Engineer: A proline sits among glutamates in a loop of our target, mycothiol maleylpyruvate isomerase (MDMPI) from Pseudonocardiaceae, and the binder is a nanobody.

Target sequence: MRAGEAPREWERLLEWWEQQRAALRAVFDRGPGAPTRLPFSSYPPVVASWARRQAHEAAIHRVDAELALGVETVTFDPAFAADGIDELLMLLVHRRSGWSEFSADGTVLVHAEDAGRLWSVRLAPGSAPQLAEEPFEPDVTIEGSADAVYRAVWRRPSEAKITGEVALLEPLAAP

Starting nanobody: EVQLVESGGGLVQAGGSLRLSCVASGIILDSHLIAWYRQPPGNERDWVATILGKSAQQADSVKGRFTVSRDNAKNTLYLQMNSLEPEDTATYYCWDRKNKIWGQGTLVTVSS

In silico complex, binder last:
């Protein structure tokens, strides 16, 4: 940022940031079950869906900012991290189109140990990923703390243990 | 040799409780995904519950009534079944995903 333009840049950034905070607050003041017109077809059309989406975007971008600054990144609470894993696998991934071009065939186990959460995902050629309660024999496993697994499914540096056919994880990347 | 042996089945009246055991030999249960399945008479095998480490899941049909737990010292998995209903009548199996092995099964009969 050039010194002669920094005050104007900062003022515009602060104004923009305040506008985003105000817009977010107005949405939340309507209540979590209030209807909304979301651009995300895989999500329920309620305020809670928008809030959930924004919370996890903000969390991941915070990690990106911390990494760019070279500082210690935040450690997310297990319940929050597990919700982020669930939001990605259940809803966000399904915003991707073009599943007919995908050839991945296999099973994925995602385990957030300290949150007590498991996700079993079946990948079939030409189909979107399918979540099930029933365990499948995994071709690839992602496991660790909820924080570590959350970072891993978002393709950020992580302590999570990934074993098996890592290439099968491509369909589960955030769009 | 890796083996899973179920026990604790029997006849019980509706509303009653049973505790099933799955004793493992040749493996250490703590690191394995182990699941309970059941096969009602004349039907296919249905998933009931899963345990991996401290994480557990139950099928919706048994949620709130069945609880899975593990005793690592005894290398034993348990299925506590409460508020039993006639539709819970089945042969119950434990399954080790890593080794792809089943136990022999234990029959649970729930009478009305």
């Amino acid at each position: 940022m050039r010194a002669g333009e920094a005050p104007r840049e900062w003022e515009r950034l602060l104004e923009w940031w305040e506008q985003q905070r105000a817009a977010l607050r107005a949405v939340f003041d309507r209540g979590p079950g209030a209807p909304t017109r979301l651009p995300f077809s895989s999500y329920p059309p309620v305020v809670a869906s928008w809030a959930r989406r924004q919370a996890h975007e903000a969390a991941i971008h915070r990690v990106d900012a911390e990494l760019a600054l070279g500082v210690e990144t935040v450690t997310f609470d297990p319940a929050f991290a597990a919700d982020g894993i669930d939001e990605l696998l259940m809803l966000l991934v399904h915003r991707r189109s073009g599943w007919s071009e995908f050839s991945a065939d296999g099973t994925v186990l995602v385990h957030a140990e300290d949150a007590g959460r498991l996700w079993s995902v079946r990948l079939a050629p030409g189909s979107a990923p399918q979540l099930a309660e029933e365990p499948f024999e995994p071709d690839v496993t992602i496991e660790g703390s909820a924080d570590a697994v959350y970072r891993a499914v978002w393709r950020r540096p992580s302590e999570a243990k990934i074993t098996g056919e890592v290439a099968l994880l491509e369909p589960l990347a955030a769009p | 040799e890796v083996q899973l042996v179920e026990s604790g089945g029997g006849l019980v009246q509706a509303g009653g409780s049973l505790r099933l055991s799955c004793v493992a030999s040749g493996i250490i249960l703590d690191s394995h995904l182990i699941a309970w399945y059941r096969q009602p008479p004349g039907n296919e095998r249905d998933w009931v519950a899963t345990i991996l480490g401290k994480s557990a899941q139950q099928a919706d049909s048994v949620k709130g009534r069945f609880t899975v737990s593990r005793d690592n010292a005894k290398n034993t998995l348990y299925l506590q079944m409460n508020s039993l209903e006639p539709e819970d009548t089945a042969t119950y199996y434990c399954w080790d995903r890593k080794n792809k092995i089943w136990g022999q099964g234990t029959l649970v009969t729930v009478s009305s």

How do they meet?

Analyst: Every structure and every change in affinity here is a computational estimate, with nothing measured. Numbering is sequential along each chain, with no antibody scheme applied. The nanobody's CDR1, CDR3 and framework meet the target loop from Glu133 to Pro138, which includes that proline, Pro135. CDR2 lies against the target's strand residues His111 and Leu118.

Engineer: With the starting design as the reference, what do Leu33Arg, Ser55Met, Gln58Met and Arg97Leu do to the nanobody?

Analyst: Predicted affinity falls sharply. In the reference, Leu33 rests on target Pro135, Ser55 hydrogen-bonds to target His111, and Arg97 to the backbone of target Phe136, while Gln58 only grazes the target. Methionine and leucine side chains are poorly equipped to replace those bonds, but the mutant has no reliable pose, and no substitution can be singled out.

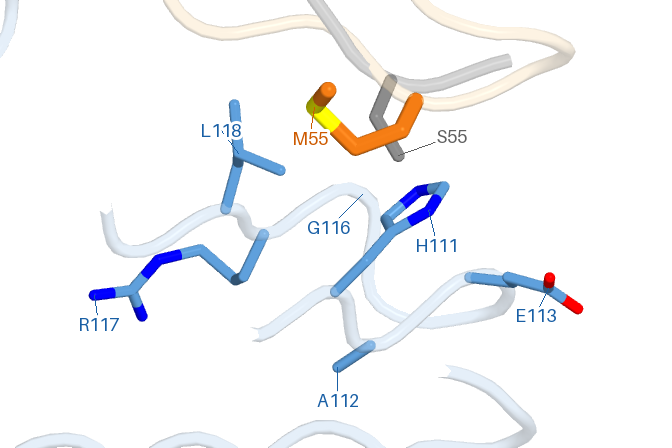
Ser55Met near target His111, Gly116 and Leu118, with the old side chain gray, the new one orange and target residues blue. In every panel, a dashed line is a polar contact in that particular model; the discussion ignores those that don't recur across predictions.

Engineer: What about Leu33Phe with Leu52Ile?

Analyst: Predicted affinity falls. Leu52, in CDR2, normally lies against target His111 and Leu118. Both substitutions keep hydrophobic character but alter shape, so fit may matter, though the mutant's placement is too uncertain to tell.

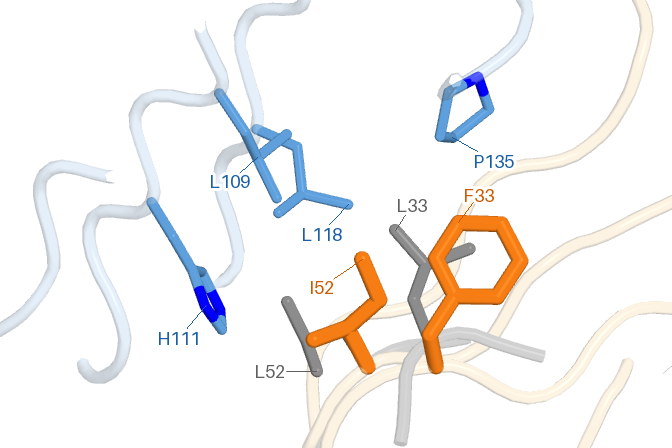
Leu52Ile and Leu33Phe with target Leu109, His111, Leu118 and Pro135.

Engineer: And Leu33Ile with Lys100Tyr?

Analyst: This pair lowers predicted affinity. Isoleucine shifts the branch point of the side chain facing target Pro135, and tyrosine cannot keep the salt bridge from CDR3's Lys100 to target Glu137. Either could contribute, and the new contacts are unresolved.

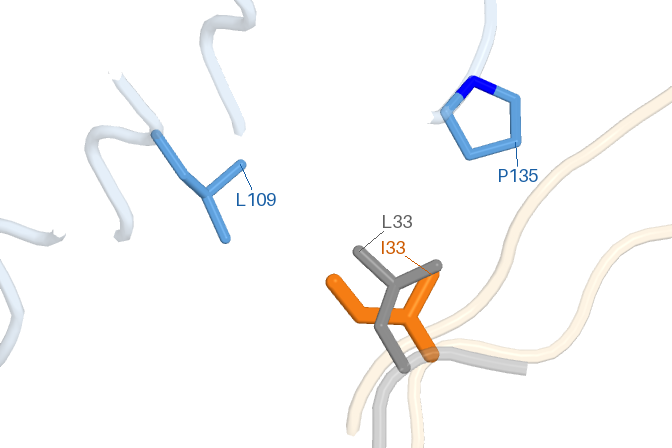
Leu33Ile beside target Leu109 and Pro135.

Engineer: Suppose Lys100Tyr comes with Ala56Ser instead?

Analyst: There is a large fall in predicted affinity. Ala56, in CDR2, only brushes target Gly116, so the missing salt bridge is a plausible cause. However, Lys100Tyr is not isolated, and the model cannot place this mutant with confidence.

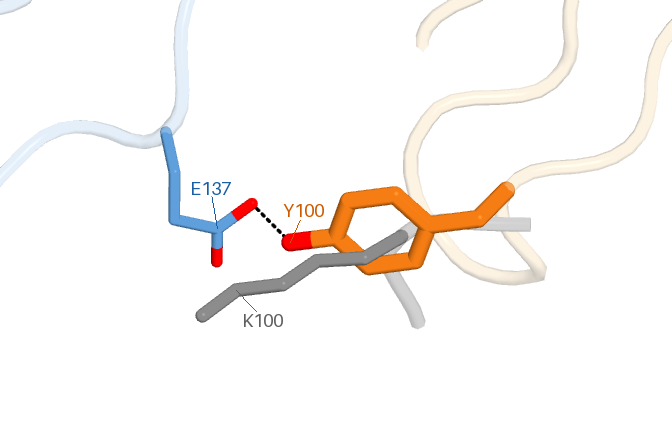
Lys100Tyr beside target Glu137.

Engineer: How do Leu52Asp and Arg97Ala fare?

Analyst: Predicted affinity drops steeply. Aspartate brings a charge to the spot beside hydrophobic target Leu118, and alanine gives up most of the side chain that lay along target Phe136, Glu137 and Pro138. Both contact patches may suffer, although no dependable pose confirms it.

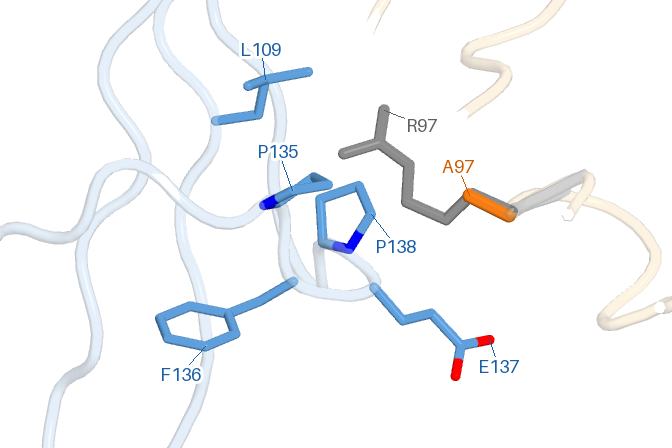
Arg97Ala, laid onto the earlier design's pose, near target Pro135, Phe136, Glu137 and Pro138.

Engineer: What does Leu33Val do alone?

Analyst: It brings a fall in predicted affinity, attributable to this CDR1 position. Valine is shorter than leucine and may reach target Pro135 less well. That is an inference, since the mutant's pose is uncertain.

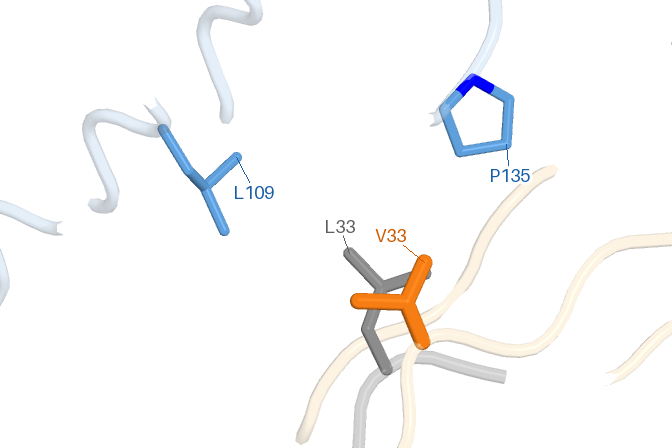
Leu33Val beside target Leu109 and Pro135.

Engineer: Take Thr50Ser, Leu52Lys, Ser55Leu and Gln57Ile, all in CDR2.

Analyst: Predicted affinity falls a long way. The new side chains at 55 and 57 cannot make the hydrogen bonds to target His111 and the backbone of target Leu118. Lysine adds charge at a hydrophobic contact, and serine trims a residue that scarcely meets the target. With no trustworthy pose, their shares cannot be separated.

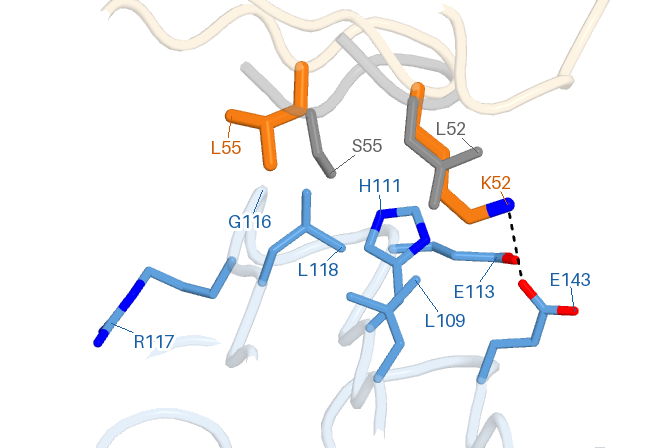
Ser55Leu and Leu52Lys near target His111, Gly116, Leu118 and Glu143.

Engineer: And Leu33Tyr, Thr50Ser, Leu52Ile and Ala56Gly?

Analyst: Together they cut predicted affinity heavily. Thr50 and Ala56 make only marginal contact, so reshaping the side chains against target Pro135, His111 and Leu118 may matter more. Glycine could also loosen CDR2. The binding geometry is too uncertain to decide.

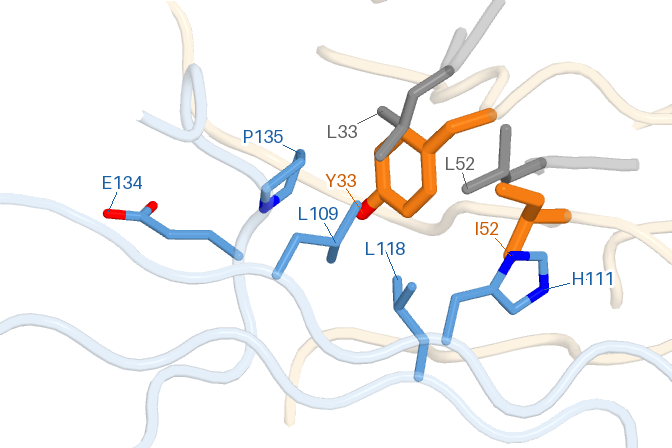
Leu52Ile and Leu33Tyr near target His111, Leu118 and Pro135.

Engineer: What happens with Arg97Phe by itself?

Analyst: Predicted affinity rises sharply, and this mutant becomes the reference. Phenylalanine gives up arginine's hydrogen bond to the backbone of target Phe136 and its contact with Pro138, but still meets Phe136 and Glu137 and now reaches Pro135. Elsewhere in the nanobody, Asp60 gains a backbone hydrogen bond with target Glu133, and Leu33 largely leaves target Pro135. Aromatic rings pair well with proline, which probably helps explain why an uncharged residue suits this acidic loop.

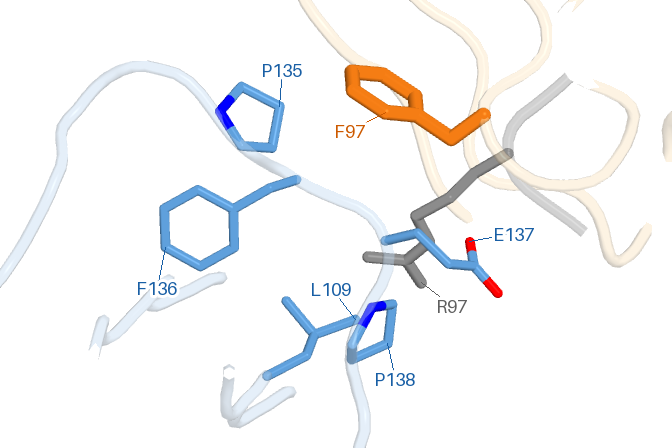
Arg97Phe with target Pro135, Phe136, Glu137 and Pro138.

Engineer: On that reference, what about Ser55Thr and Asn99Ala?

Analyst: Predicted affinity is essentially unchanged, so neither is kept. Threonine preserves the hydrogen bond to target His111 and the contacts with Gly116 and Leu118, while also touching target Arg117. Position 99, in CDR3, has no lasting contact before or after.

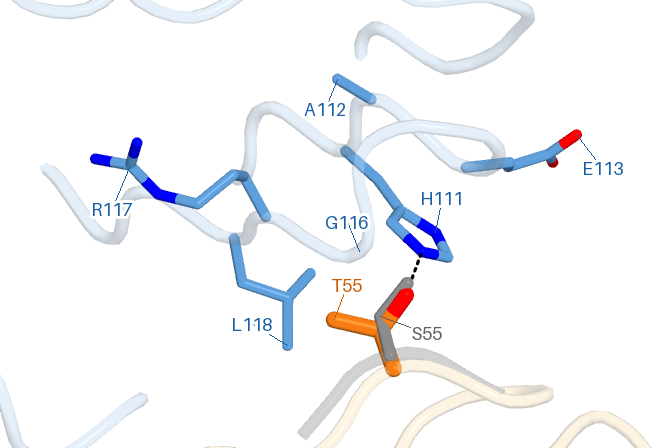
Ser55Thr with target His111, Gly116, Arg117 and Leu118.

Engineer: And Ser55Asp?

Analyst: Predicted affinity falls steeply. Aspartate still hydrogen-bonds to target His111 and touches Gly116, but loses target Leu118. The bond alone is evidently not enough. A charge may be costly to bury here, especially with target Glu113 nearby.

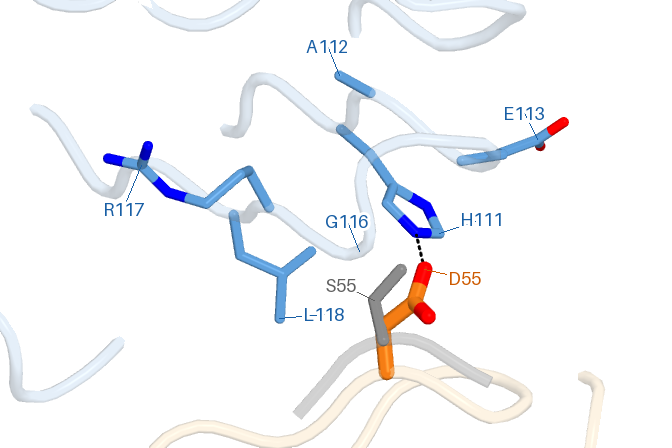
Ser55Asp near target His111, Glu113, Gly116 and Leu118.

Engineer: What comes of Leu33Pro, Thr50Trp, Leu52Phe and Lys98Asp?

Analyst: The result is a large fall in predicted affinity, with no credible pose. Proline could distort CDR1, tryptophan could crowd target Pro135 where Thr50 now sits, and aspartate in CDR3 could repel target Glu137. In that company, the effect of a ring against target His111 and Leu118 cannot be read.

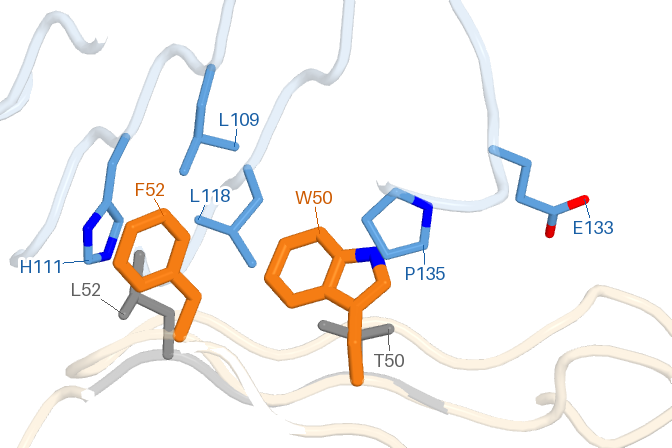
Leu52Phe and Thr50Trp, laid onto the earlier design's pose, near target His111, Leu118 and Pro135.

Engineer: How about Leu52Tyr with Ser55Thr?

Analyst: Predicted affinity rises, and both carry forward into a new reference. Tyr52 keeps leucine's contacts with target His111 and Leu118 and extends to target Leu109. Thr55 again holds its hydrogen bond and adds target Arg117. Since the earlier threonine mutant was neutral, tyrosine's broader coverage of the strands is the likelier cause, though it is not tested alone.

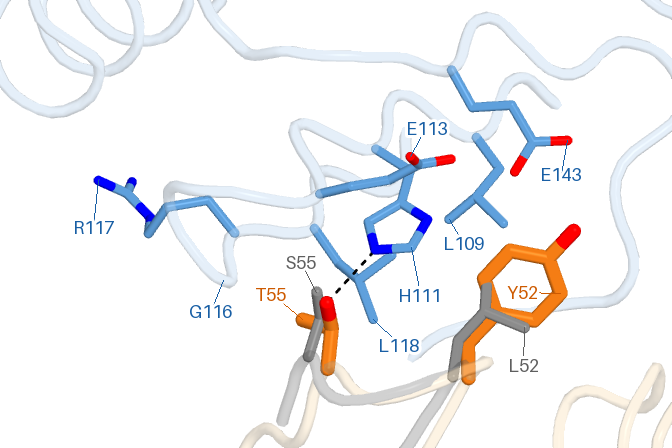
Ser55Thr and Leu52Tyr with target Leu109, His111, Arg117, Leu118 and Glu143.

Engineer: What do Ser31Gly, Ile34Thr, Gly53Tyr and Gln58Tyr do?

Analyst: They raise predicted affinity, and all four join the reference. Only Tyr53, in CDR2, makes steady contact, lying against target His111 where glycine offered no side chain. The nanobody's Leu33 also returns to target Pro135, and its Lys98 gains a backbone hydrogen bond with target Glu137. The other three substitutions might adjust the loops indirectly, so the credit belongs to the group.

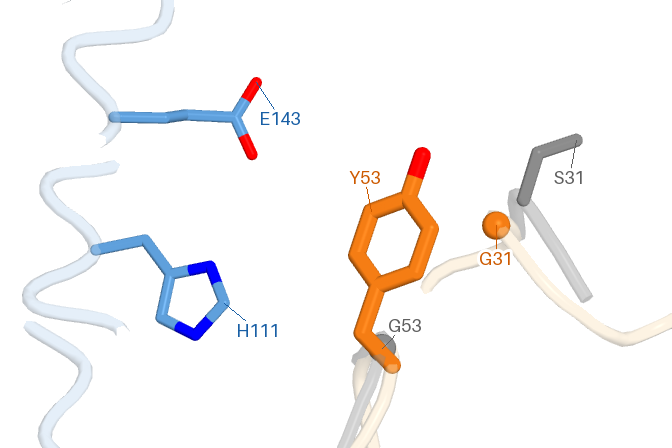
Gly53Tyr and Ser31Gly, with target His111 and Glu143.

Engineer: And Leu33Phe with Phe97Met?

Analyst: Predicted affinity falls sharply, leaving the reference as it is. Phe33 keeps target Pro135 and adds Leu109, and Met97 touches the same target residues as phenylalanine did. However, the nanobody's Lys98 loses both its backbone hydrogen bond and its packing with target Glu137. Moving the ring from 97 to 33 may unsettle CDR3, though either substitution could be responsible.

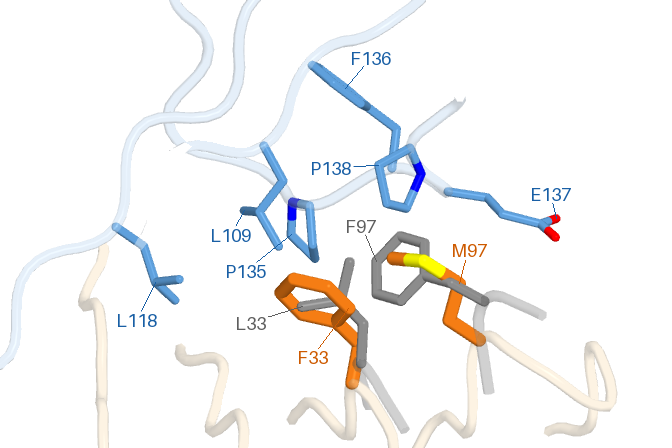
Phe97Met and Leu33Phe near target Leu109, Pro135, Phe136 and Glu137.

Engineer: Which design is best overall?

Analyst: The one carrying Ser31Gly, Ile34Thr, Leu52Tyr, Gly53Tyr, Ser55Thr, Gln58Tyr and Arg97Phe. Its predicted affinity is far above the start's, and its interface is confidently modelled.

Final nanobody: EVQLVESGGGLVQAGGSLRLSCVASGIILDGHLTAWYRQPPGNERDWVATIYYKTAQYADSVKGRFTVSRDNAKNTLYLQMNSLEPEDTATYYCWDFKNKIWGQGTLVTVSS

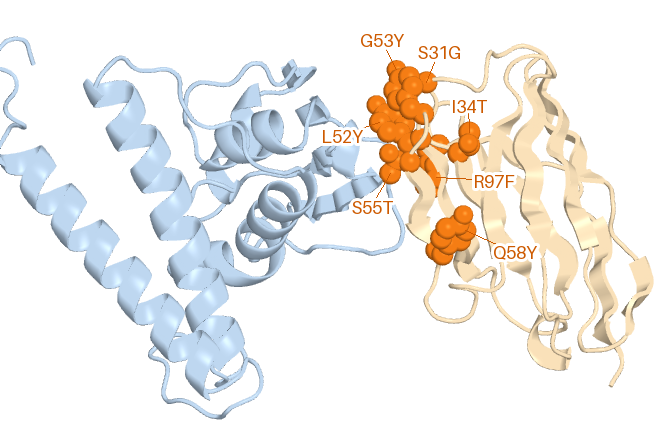
The whole final complex, with the target pale blue, the binder pale orange and side chains that differ from the start as orange spheres.

Engineer: So what does this target want from a binder?

Analyst: The predictions favor aromatic cover on both patches. On the target loop, the clearest preference is phenylalanine at binder position 97, against Pro135, Phe136 and Glu137. The binder's Leu33, Trp47 and Thr50 also surround that proline, while its Tyr37 hydrogen-bonds to target Glu134 and its Lys98 engages target Glu137.

On the strands, they favor tyrosine at 52, which covers target Leu109, His111 and Leu118 and, in the final model, hydrogen-bonds to target Glu143. Tyrosine at 53 adds contact with target His111. Position 55 suits a small, neutral hydroxyl side chain, serine or threonine, and the binder's Gln57 supplies a hydrogen bond to the backbone of target Leu118.

They disfavor aspartate at 55 and valine at 33, and every other mutant replacing Leu33 also loses predicted affinity. Charge at 52, aspartate at 98 and tyrosine at 100 look risky too, though that evidence comes only from combined substitutions.